The target is a bacterial WGR domain-containing protein.

Target sequence: MREIVVAAASDGRETRYLLEVVQEADHWVSTLGRFSETGELESGRVAPRFYGTTVEQARRRMISVLENQYEEVRVEG

Starting antibody Fv, numbered sequentially along each chain: VH: QITLKESGPTLVKPTQTLTLTCTVSGFSLTEYGVNWIRQPPGKALEWLGVIWQEGFKLYNAAFMSRLTITKDNSKNQVVLTMNNMDPVDTATYYCARDLDHRGDGVFDYWGQGTLVTVSS VL: DIQMTQSPSSLSASVGDRVTITCKASQDVDNELAWYQQKPGKAPKLLIYDASTRHTGVPDRFSGSGYGTDFTFTISSLQPEDIATYFCQQYLRPPLTFGQGTKLEIK

Structure prediction before any mutation:
Amino acid sequence: MREIVVAAASDGRETRYLLEVVQEADHWVSTLGRFSETGELESGRVAPRFYGTTVEQARRRMISVLENQYEEVRVEG
Amino acid sequence: QITLKESGPTLVKPTQTLTLTCTVSGFSLTEYGVNWIRQPPGKALEWLGVIWQEGFKLYNAAFMSRLTITKDNSKNQVVLTMNNMDPVDTATYYCARDLDHRGDGVFDYWGQGTLVTVSS
Amino acid sequence: DIQMTQSPSSLSASVGDRVTITCKASQDVDNELAWYQQKPGKAPKLLIYDASTRHTGVPDRFSGSGYGTDFTFTISSLQPEDIATYFCQQYLRPPLTFGQGTKLEIK
Repeated sequence: MREIVVAAASDGRETRYLLEVVQEADHWVSTLGRFSETGELESGRVAPRFYGTTVEQARRRMISVLENQYEEVRVEG
Repeated sequence: QITLKESGPTLVKPTQTLTLTCTVSGFSLTEYGVNWIRQPPGKALEWLGVIWQEGFKLYNAAFMSRLTITKDNSKNQVVLTMNNMDPVDTATYYCARDLDHRGDGVFDYWGQGTLVTVSS
Repeated sequence: DIQMTQSPSSLSASVGDRVTITCKASQDVDNELAWYQQKPGKAPKLLIYDASTRHTGVPDRFSGSGYGTDFTFTISSLQPEDIATYFCQQYLRPPLTFGQGTKLEIK
């Protein structure tokens, strides 16, 4: 699963992230990458990996971390 | 043997900055996240924040404006800095390790805690 | 923020009794719920995580169940050394939050 997630700070500045969830062995793992201002995916993760027993569980945990840091979080598209 | 130990001042005056050091042994800060949690006397535990193995941090929004967590992997130390202390910040402060490398926020090893009293 | 509410706030029971403590989350936390024991003057000790998984070395008399918002912690046969305060904690969504605790006393 791959989604573009847009997070807005309280001043309205938006940051675009790539949220990926992949299967590893018997569980699901989410990872987060960040897009530069020019739209290129920066190298490396910008958050820890999160684990879940389902795709939605791993995804929701990453979204929850972004929601803690930003005023609004939405999925693009 | 896995251990965490909090050290620092036990008495702080209002408006001063608190700095606590968590020294860990038996595991690597490059493999586990470390959290700070406090417990005011007779009250529930309050999670303050985490620094994960990769160096990412997350703070409880209620404390974010005055809280900093840092680490030095080679010294096995995690440092809590909290500005503008107030008597309501009197609590036992714990550092605690995430249960595993997944960063789940379940704490299997805790330090003994250090009581910090904030008064004139 | 997700509030964790425990019931009861305190209870007294006899050695050998079955003790049940409940924890209610204000929002769905799936199975990402832990239970801790805290004795006076000591740090909390992890008993249960993932709602029902017993941490290594925890006696079989301690168990947990639940999913979503409603969780139960049970001591099947209370022992004298089980005098403590018990807390739940959710870890699905930051900020990580704890129940206010249930103080358990032996009659």

All structures and binding outcomes described here are computed, not measured.

## Mutant 1: light-chain Asp30

Relative to the starting Fv, the initial working design, light-chain p.Asp30Tyr weakens the predicted association. Aspartate forms a salt bridge with target Arg60, which a neutral ring cannot reproduce. The mutant has no reliably modelled binding geometry, so the cause remains uncertain.

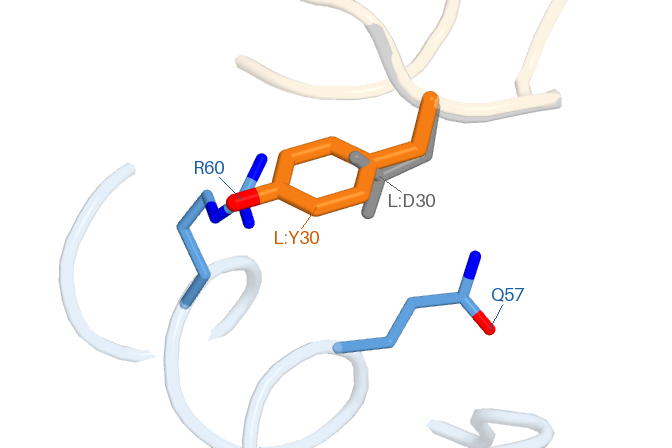
Light-chain p.Asp30Tyr is laid onto the earlier pose, with the old side chain gray, the new one orange, and target Gln57 and Arg60 blue. Here and below, any dashes link polar atoms that lie close in one sampled model; the text counts only contacts that most of the models share.

## Mutant 2: heavy-chain Tyr59

Introduce heavy-chain p.Tyr59Pro and predicted binding declines. Tyrosine only grazes target Asn68, yet the mutant cannot be placed with confidence. Proline restricts the backbone and removes its amide hydrogen, so it may distort CDR-H2.

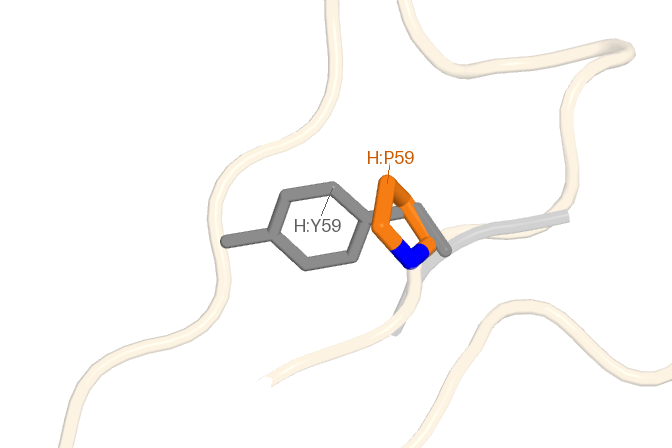
Heavy-chain p.Tyr59Pro is shown with no target residue near enough to draw.

## Mutant 3: heavy-chain Glu54 and light-chain Pro94

If heavy-chain p.Glu54Asn + light-chain p.Pro94Leu were made, binding would be expected to suffer. Glutamate pairs with target Arg45 and rests against Pro48, while the light-chain proline meets target Ser64 and Asn68. No dependable complex emerges, and this pair alone cannot assign the blame.

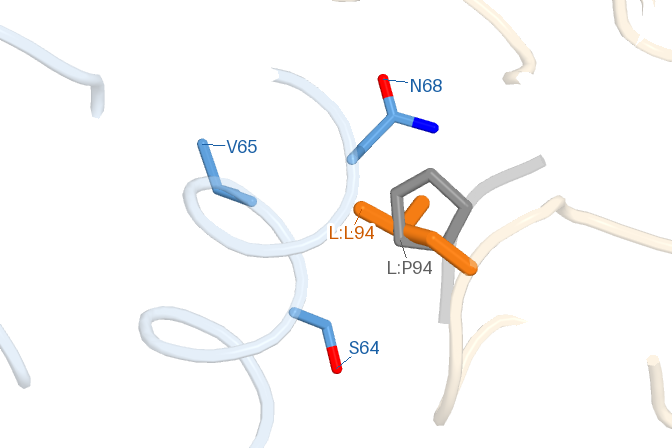
Light-chain p.Pro94Leu appears with target Ser64, Val65 and Asn68.

## Mutant 4: heavy-chain Trp52

Heavy-chain p.Trp52Arg leaves predicted affinity about as it is. Tryptophan lies against target Pro48 and Phe50; arginine keeps the latter contact and hydrogen-bonds to the backbone of target Arg49. Heavy-chain Glu54 loses its salt bridge, and heavy-chain Phe56 trades target Val46 and Ala47 for Val65. Gains and losses seem to cancel, and tryptophan stays.

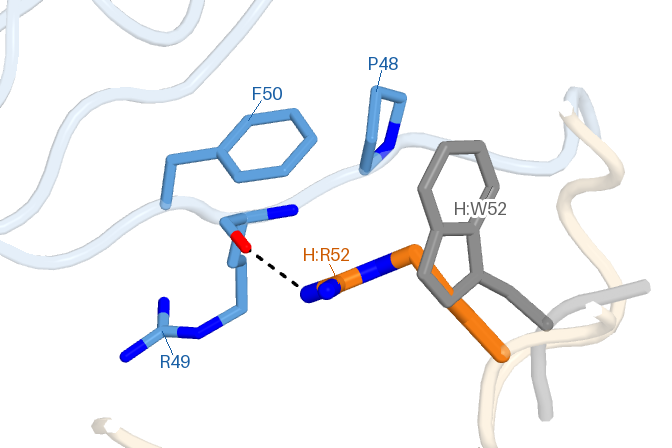
Heavy-chain p.Trp52Arg is shown with target Pro48, Arg49 and Phe50.

## Mutant 5: heavy-chain Tyr59 and Gly105

Carrying heavy-chain p.Tyr59Leu + p.Gly105Val, the modelled complex appears about as stable as the working design. Leucine, like tyrosine, only skims the target, and neither residue at 105 makes lasting contact. Neither substitution is kept, but tolerance of leucine suggests that proline's earlier cost arises from the backbone.

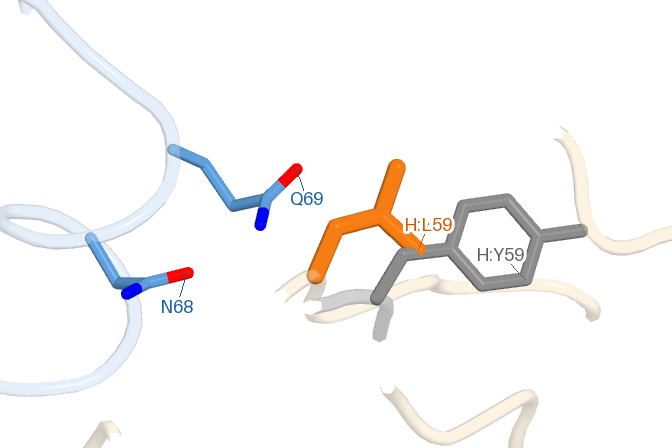
Heavy-chain p.Tyr59Leu appears beside target Asn68 and Gln69.

## Mutant 6: light-chain Leu92

Light-chain p.Leu92Gly, placed in the working design, leaves predicted binding roughly where it was. Leucine brushes target Arg60 and Ser64, and glycine brushes target Arg61 and Ser64. The side chain apparently contributes little in this setting, and the substitution is set aside.

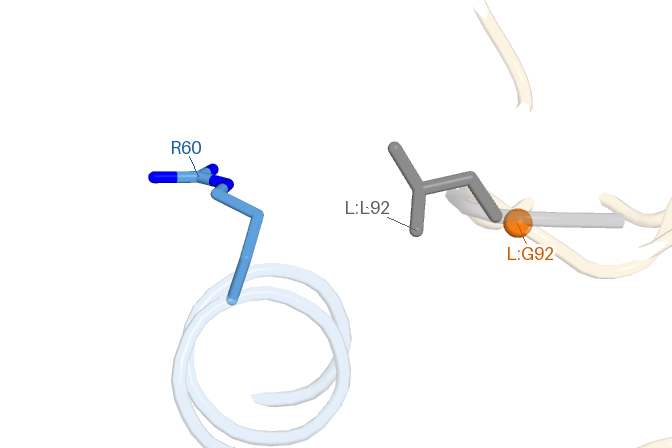
Light-chain p.Leu92Gly is drawn with target Arg60.

## Mutant 7: heavy-chain Glu54

Relative to the working design, heavy-chain p.Glu54Asn alone weakens the predicted association. Shorter and uncharged, asparagine cannot replace the salt bridge to target Arg45, a plausible cause although the mutant's placement is unresolved. This substitution could suffice to explain mutant 3.

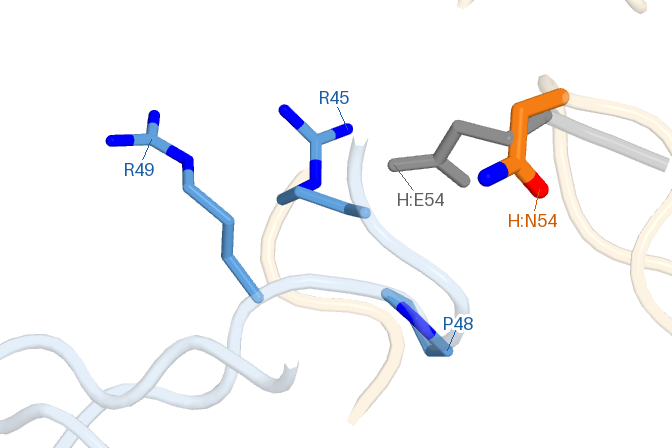
Heavy-chain p.Glu54Asn is laid onto the earlier pose beside target Arg45, Pro48 and Arg49.

## Mutant 8: light-chain Glu32

Introduce light-chain p.Glu32Leu and the result is a large improvement in predicted binding. A salt bridge with target Arg61 gives way to packing against target Gln57 and Arg61, and light-chain Asp28 gains a backbone hydrogen bond with target Arg60. Arginine and glutamine have hydrocarbon stems, which leucine may cover without the cost of stripping water from a carboxylate. This mutant becomes the working design.

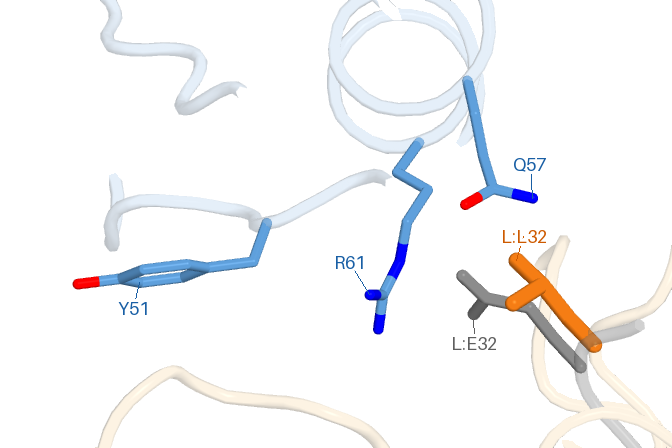
Light-chain p.Glu32Leu is shown with target Tyr51, Gln57 and Arg61.

## Mutant 9: light-chain Asn31

If light-chain p.Asn31Tyr were made, predicted binding would be severely compromised. Asparagine hydrogen-bonds to target Gln57, whereas tyrosine leans on target Thr53. Target Arg60 also loses its salt bridge with light-chain Asp30 and its backbone hydrogen bond with light-chain Asp28, suggesting that the bulky ring unseats CDR-L1.

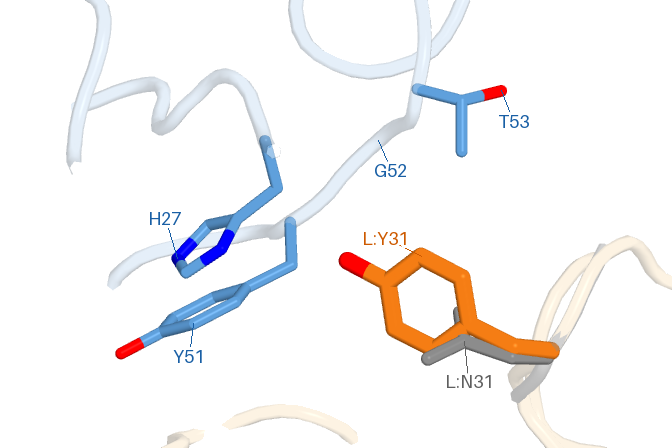
Light-chain p.Asn31Tyr appears near target His27, Tyr51, Gly52 and Thr53, with the old binder laid onto the new pose.

## Mutant 10: light-chain Asp28

Light-chain p.Asp28Tyr lowers predicted affinity. Aspartate holds target Arg60 through a salt bridge and a backbone hydrogen bond, while tyrosine finds no stable partner. Light-chain Asp30 also loses its bridge to that arginine, so poorer charge pairing is a likely explanation.

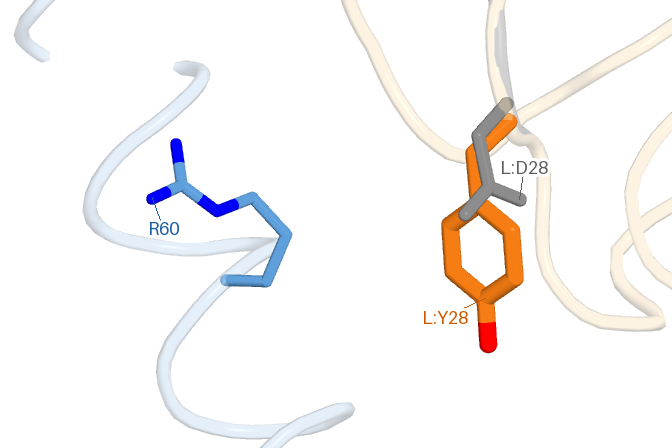
Light-chain p.Asp28Tyr is drawn with target Arg60.

## Mutant 11: light-chain Leu32 and Leu92

Carrying light-chain p.Leu32Gly + p.Leu92Ile, the modelled complex appears far less stable than the working design. Glycine gives up the packing against target Gln57 and Arg61. Isoleucine reaches both, in place of its predecessor's contact with target Arg60, but does not rescue the complex. Loss of light-chain Leu32 is a plausible cause, though neither substitution is tested alone.

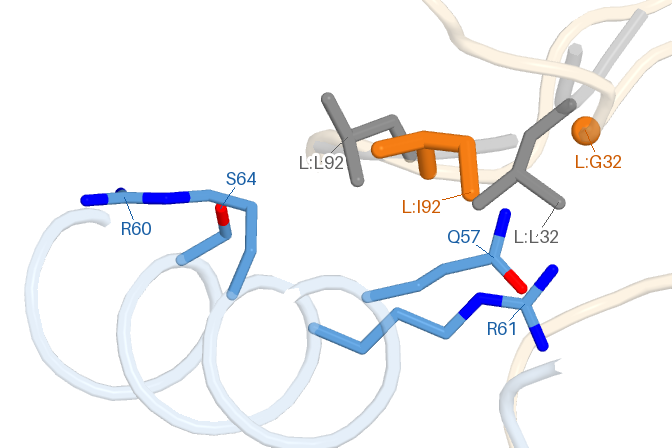
Light-chain p.Leu32Gly + p.Leu92Ile is shown with target Gln57, Arg60, Arg61 and Ser64.

## Mutant 12: heavy-chain Arg102 and light-chain Arg93

Heavy-chain p.Arg102Lys + light-chain p.Arg93Leu, placed in the working design, shifts predicted binding sharply for the worse. Lysine preserves the contact with target Tyr51. Leucine removes a positive charge near target Arg60, but forfeits a salt bridge to target Glu67 and most contact with Ser64. The binder also moves, losing heavy-chain contacts with target Pro48. The two substitutions' effects cannot be separated.

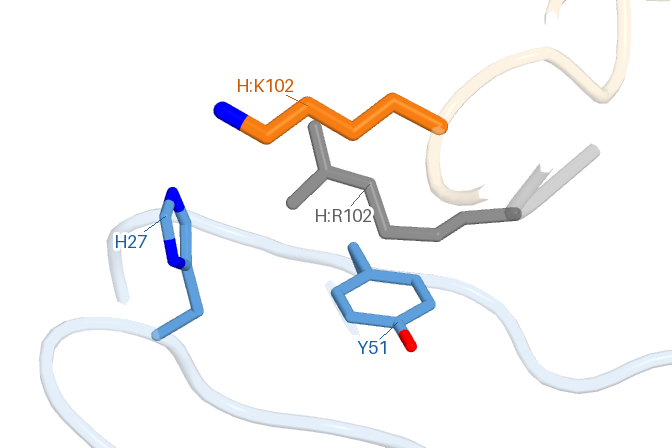
Heavy-chain p.Arg102Lys appears with target His27 and Tyr51.

## Mutant 13: heavy-chain Glu54

Relative to the working design, heavy-chain p.Glu54Trp greatly weakens the predicted association. Tryptophan spreads over target Arg45, Ala47 and Arg49, but lacks glutamate's salt bridge to Arg45 and contact with Pro48. Since asparagine also fares poorly, this site seems to prefer an acid to either neutral replacement.

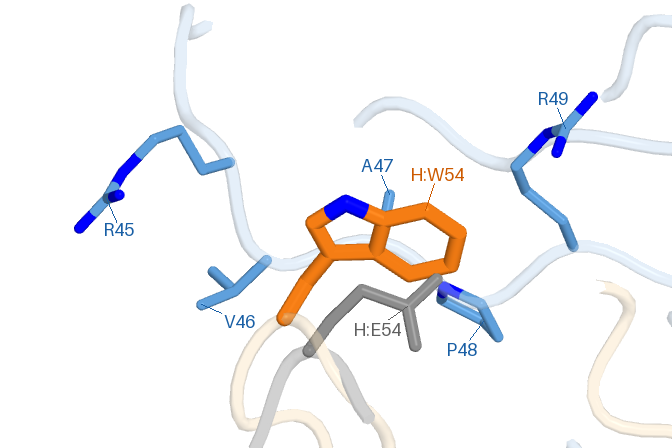
Heavy-chain p.Glu54Trp is shown along target Arg45 through Arg49.

## Mutant 14: heavy-chain Gly103 and light-chain Pro94

Introduce heavy-chain p.Gly103His + light-chain p.Pro94Phe and predicted binding improves. Histidine, like glycine, makes only glancing contact. Phenylalanine keeps proline's contacts with target Ser64, Val65 and Asn68, reaches target Phe50, and adds a backbone hydrogen bond with Ser64. Heavy-chain Tyr59 and Arg102 gain hydrogen bonds with target Asn68 and His27, respectively, while heavy-chain Asp104 and light-chain Asp30 lose their salt bridges. Added aromatic packing may help, but neither substitution is isolated. Both enter the working design.

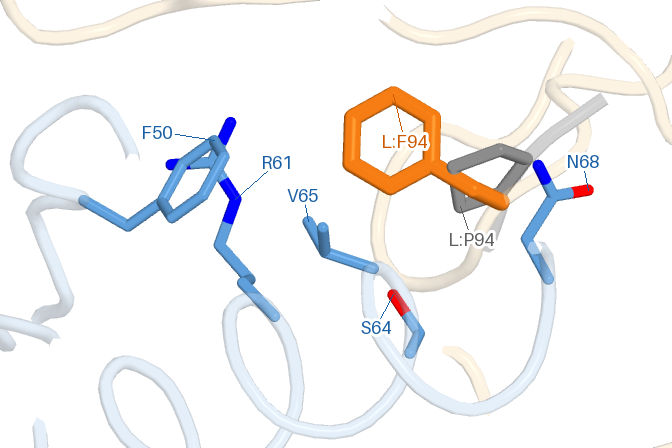
Light-chain p.Pro94Phe appears among target Phe50, Arg61, Ser64, Val65 and Asn68.

## Mutant 15: heavy-chain Asp104

If heavy-chain p.Asp104Gln were made, binding would be expected to improve. Glutamine retains aspartate's contact with target Phe50 and backbone hydrogen bond with target Arg61, adding hydrogen bonds to that arginine and the target Arg49 backbone. Heavy-chain Arg102 exchanges its bond to target His27 for a backbone hydrogen bond with Arg61. With the salt bridge already gone, a longer amide that both donates and accepts hydrogen bonds plausibly fits better. The substitution is kept.

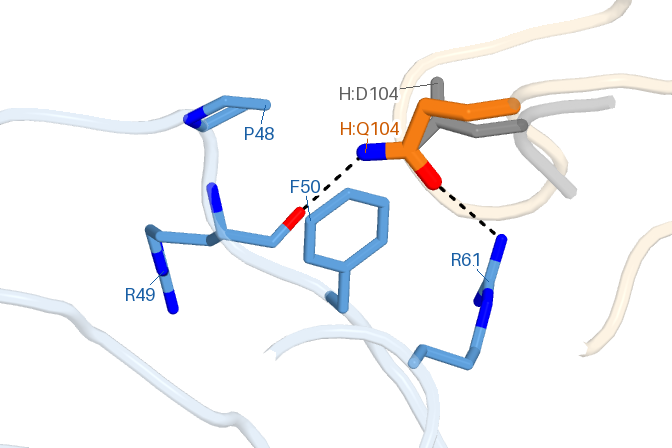
Heavy-chain p.Asp104Gln is drawn with target Pro48, Arg49, Phe50 and Arg61.

## What the predictions favor

The best design combines light-chain p.Glu32Leu + p.Pro94Phe with heavy-chain p.Gly103His + p.Asp104Gln, and is predicted to bind far better than the starting Fv.

Its sequence: VH: QITLKESGPTLVKPTQTLTLTCTVSGFSLTEYGVNWIRQPPGKALEWLGVIWQEGFKLYNAAFMSRLTITKDNSKNQVVLTMNNMDPVDTATYYCARDLDHRHQGVFDYWGQGTLVTVSS VL: DIQMTQSPSSLSASVGDRVTITCKASQDVDNLLAWYQQKPGKAPKLLIYDASTRHTGVPDRFSGSGYGTDFTFTISSLQPEDIATYFCQQYLRFPLTFGQGTKLEIK

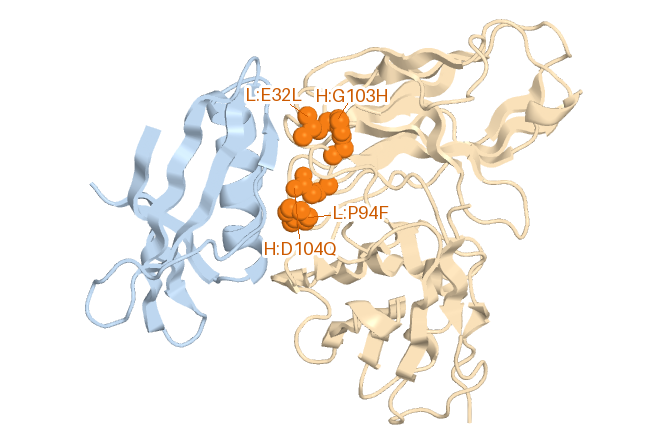
The whole final complex shows the target pale blue, the binder pale orange, and side chains differing from the start as orange spheres.

Against the target helix, the predictions favor leucine at light-chain 32, covering target Gln57 and Arg61, and a compact hydrogen-bonding residue at light-chain 31. They also favor an aromatic ring at light-chain 94, spanning the helix and target Phe50, though this is tested only alongside heavy-chain His103. Heavy-chain 104 suits a neutral amide linking target Arg49 and Arg61.

Along target Arg45 through Tyr51, heavy-chain Trp52, Phe56, His101 and Arg102 supply broad packing surfaces, with arginine tolerated at 52. The target's arginines differ in their modelled preferences: Arg45 favors an acid at heavy-chain 54, whereas Arg61 does better with packing and neutral hydrogen bonds.

The predictions disfavor tyrosine at light-chain 28, 30 or 31, proline at heavy-chain 59, and asparagine or tryptophan at heavy-chain 54. On the evidence of paired substitutions, they also counsel against stripping light-chain 32 of its side chain or light-chain 93 of its charge.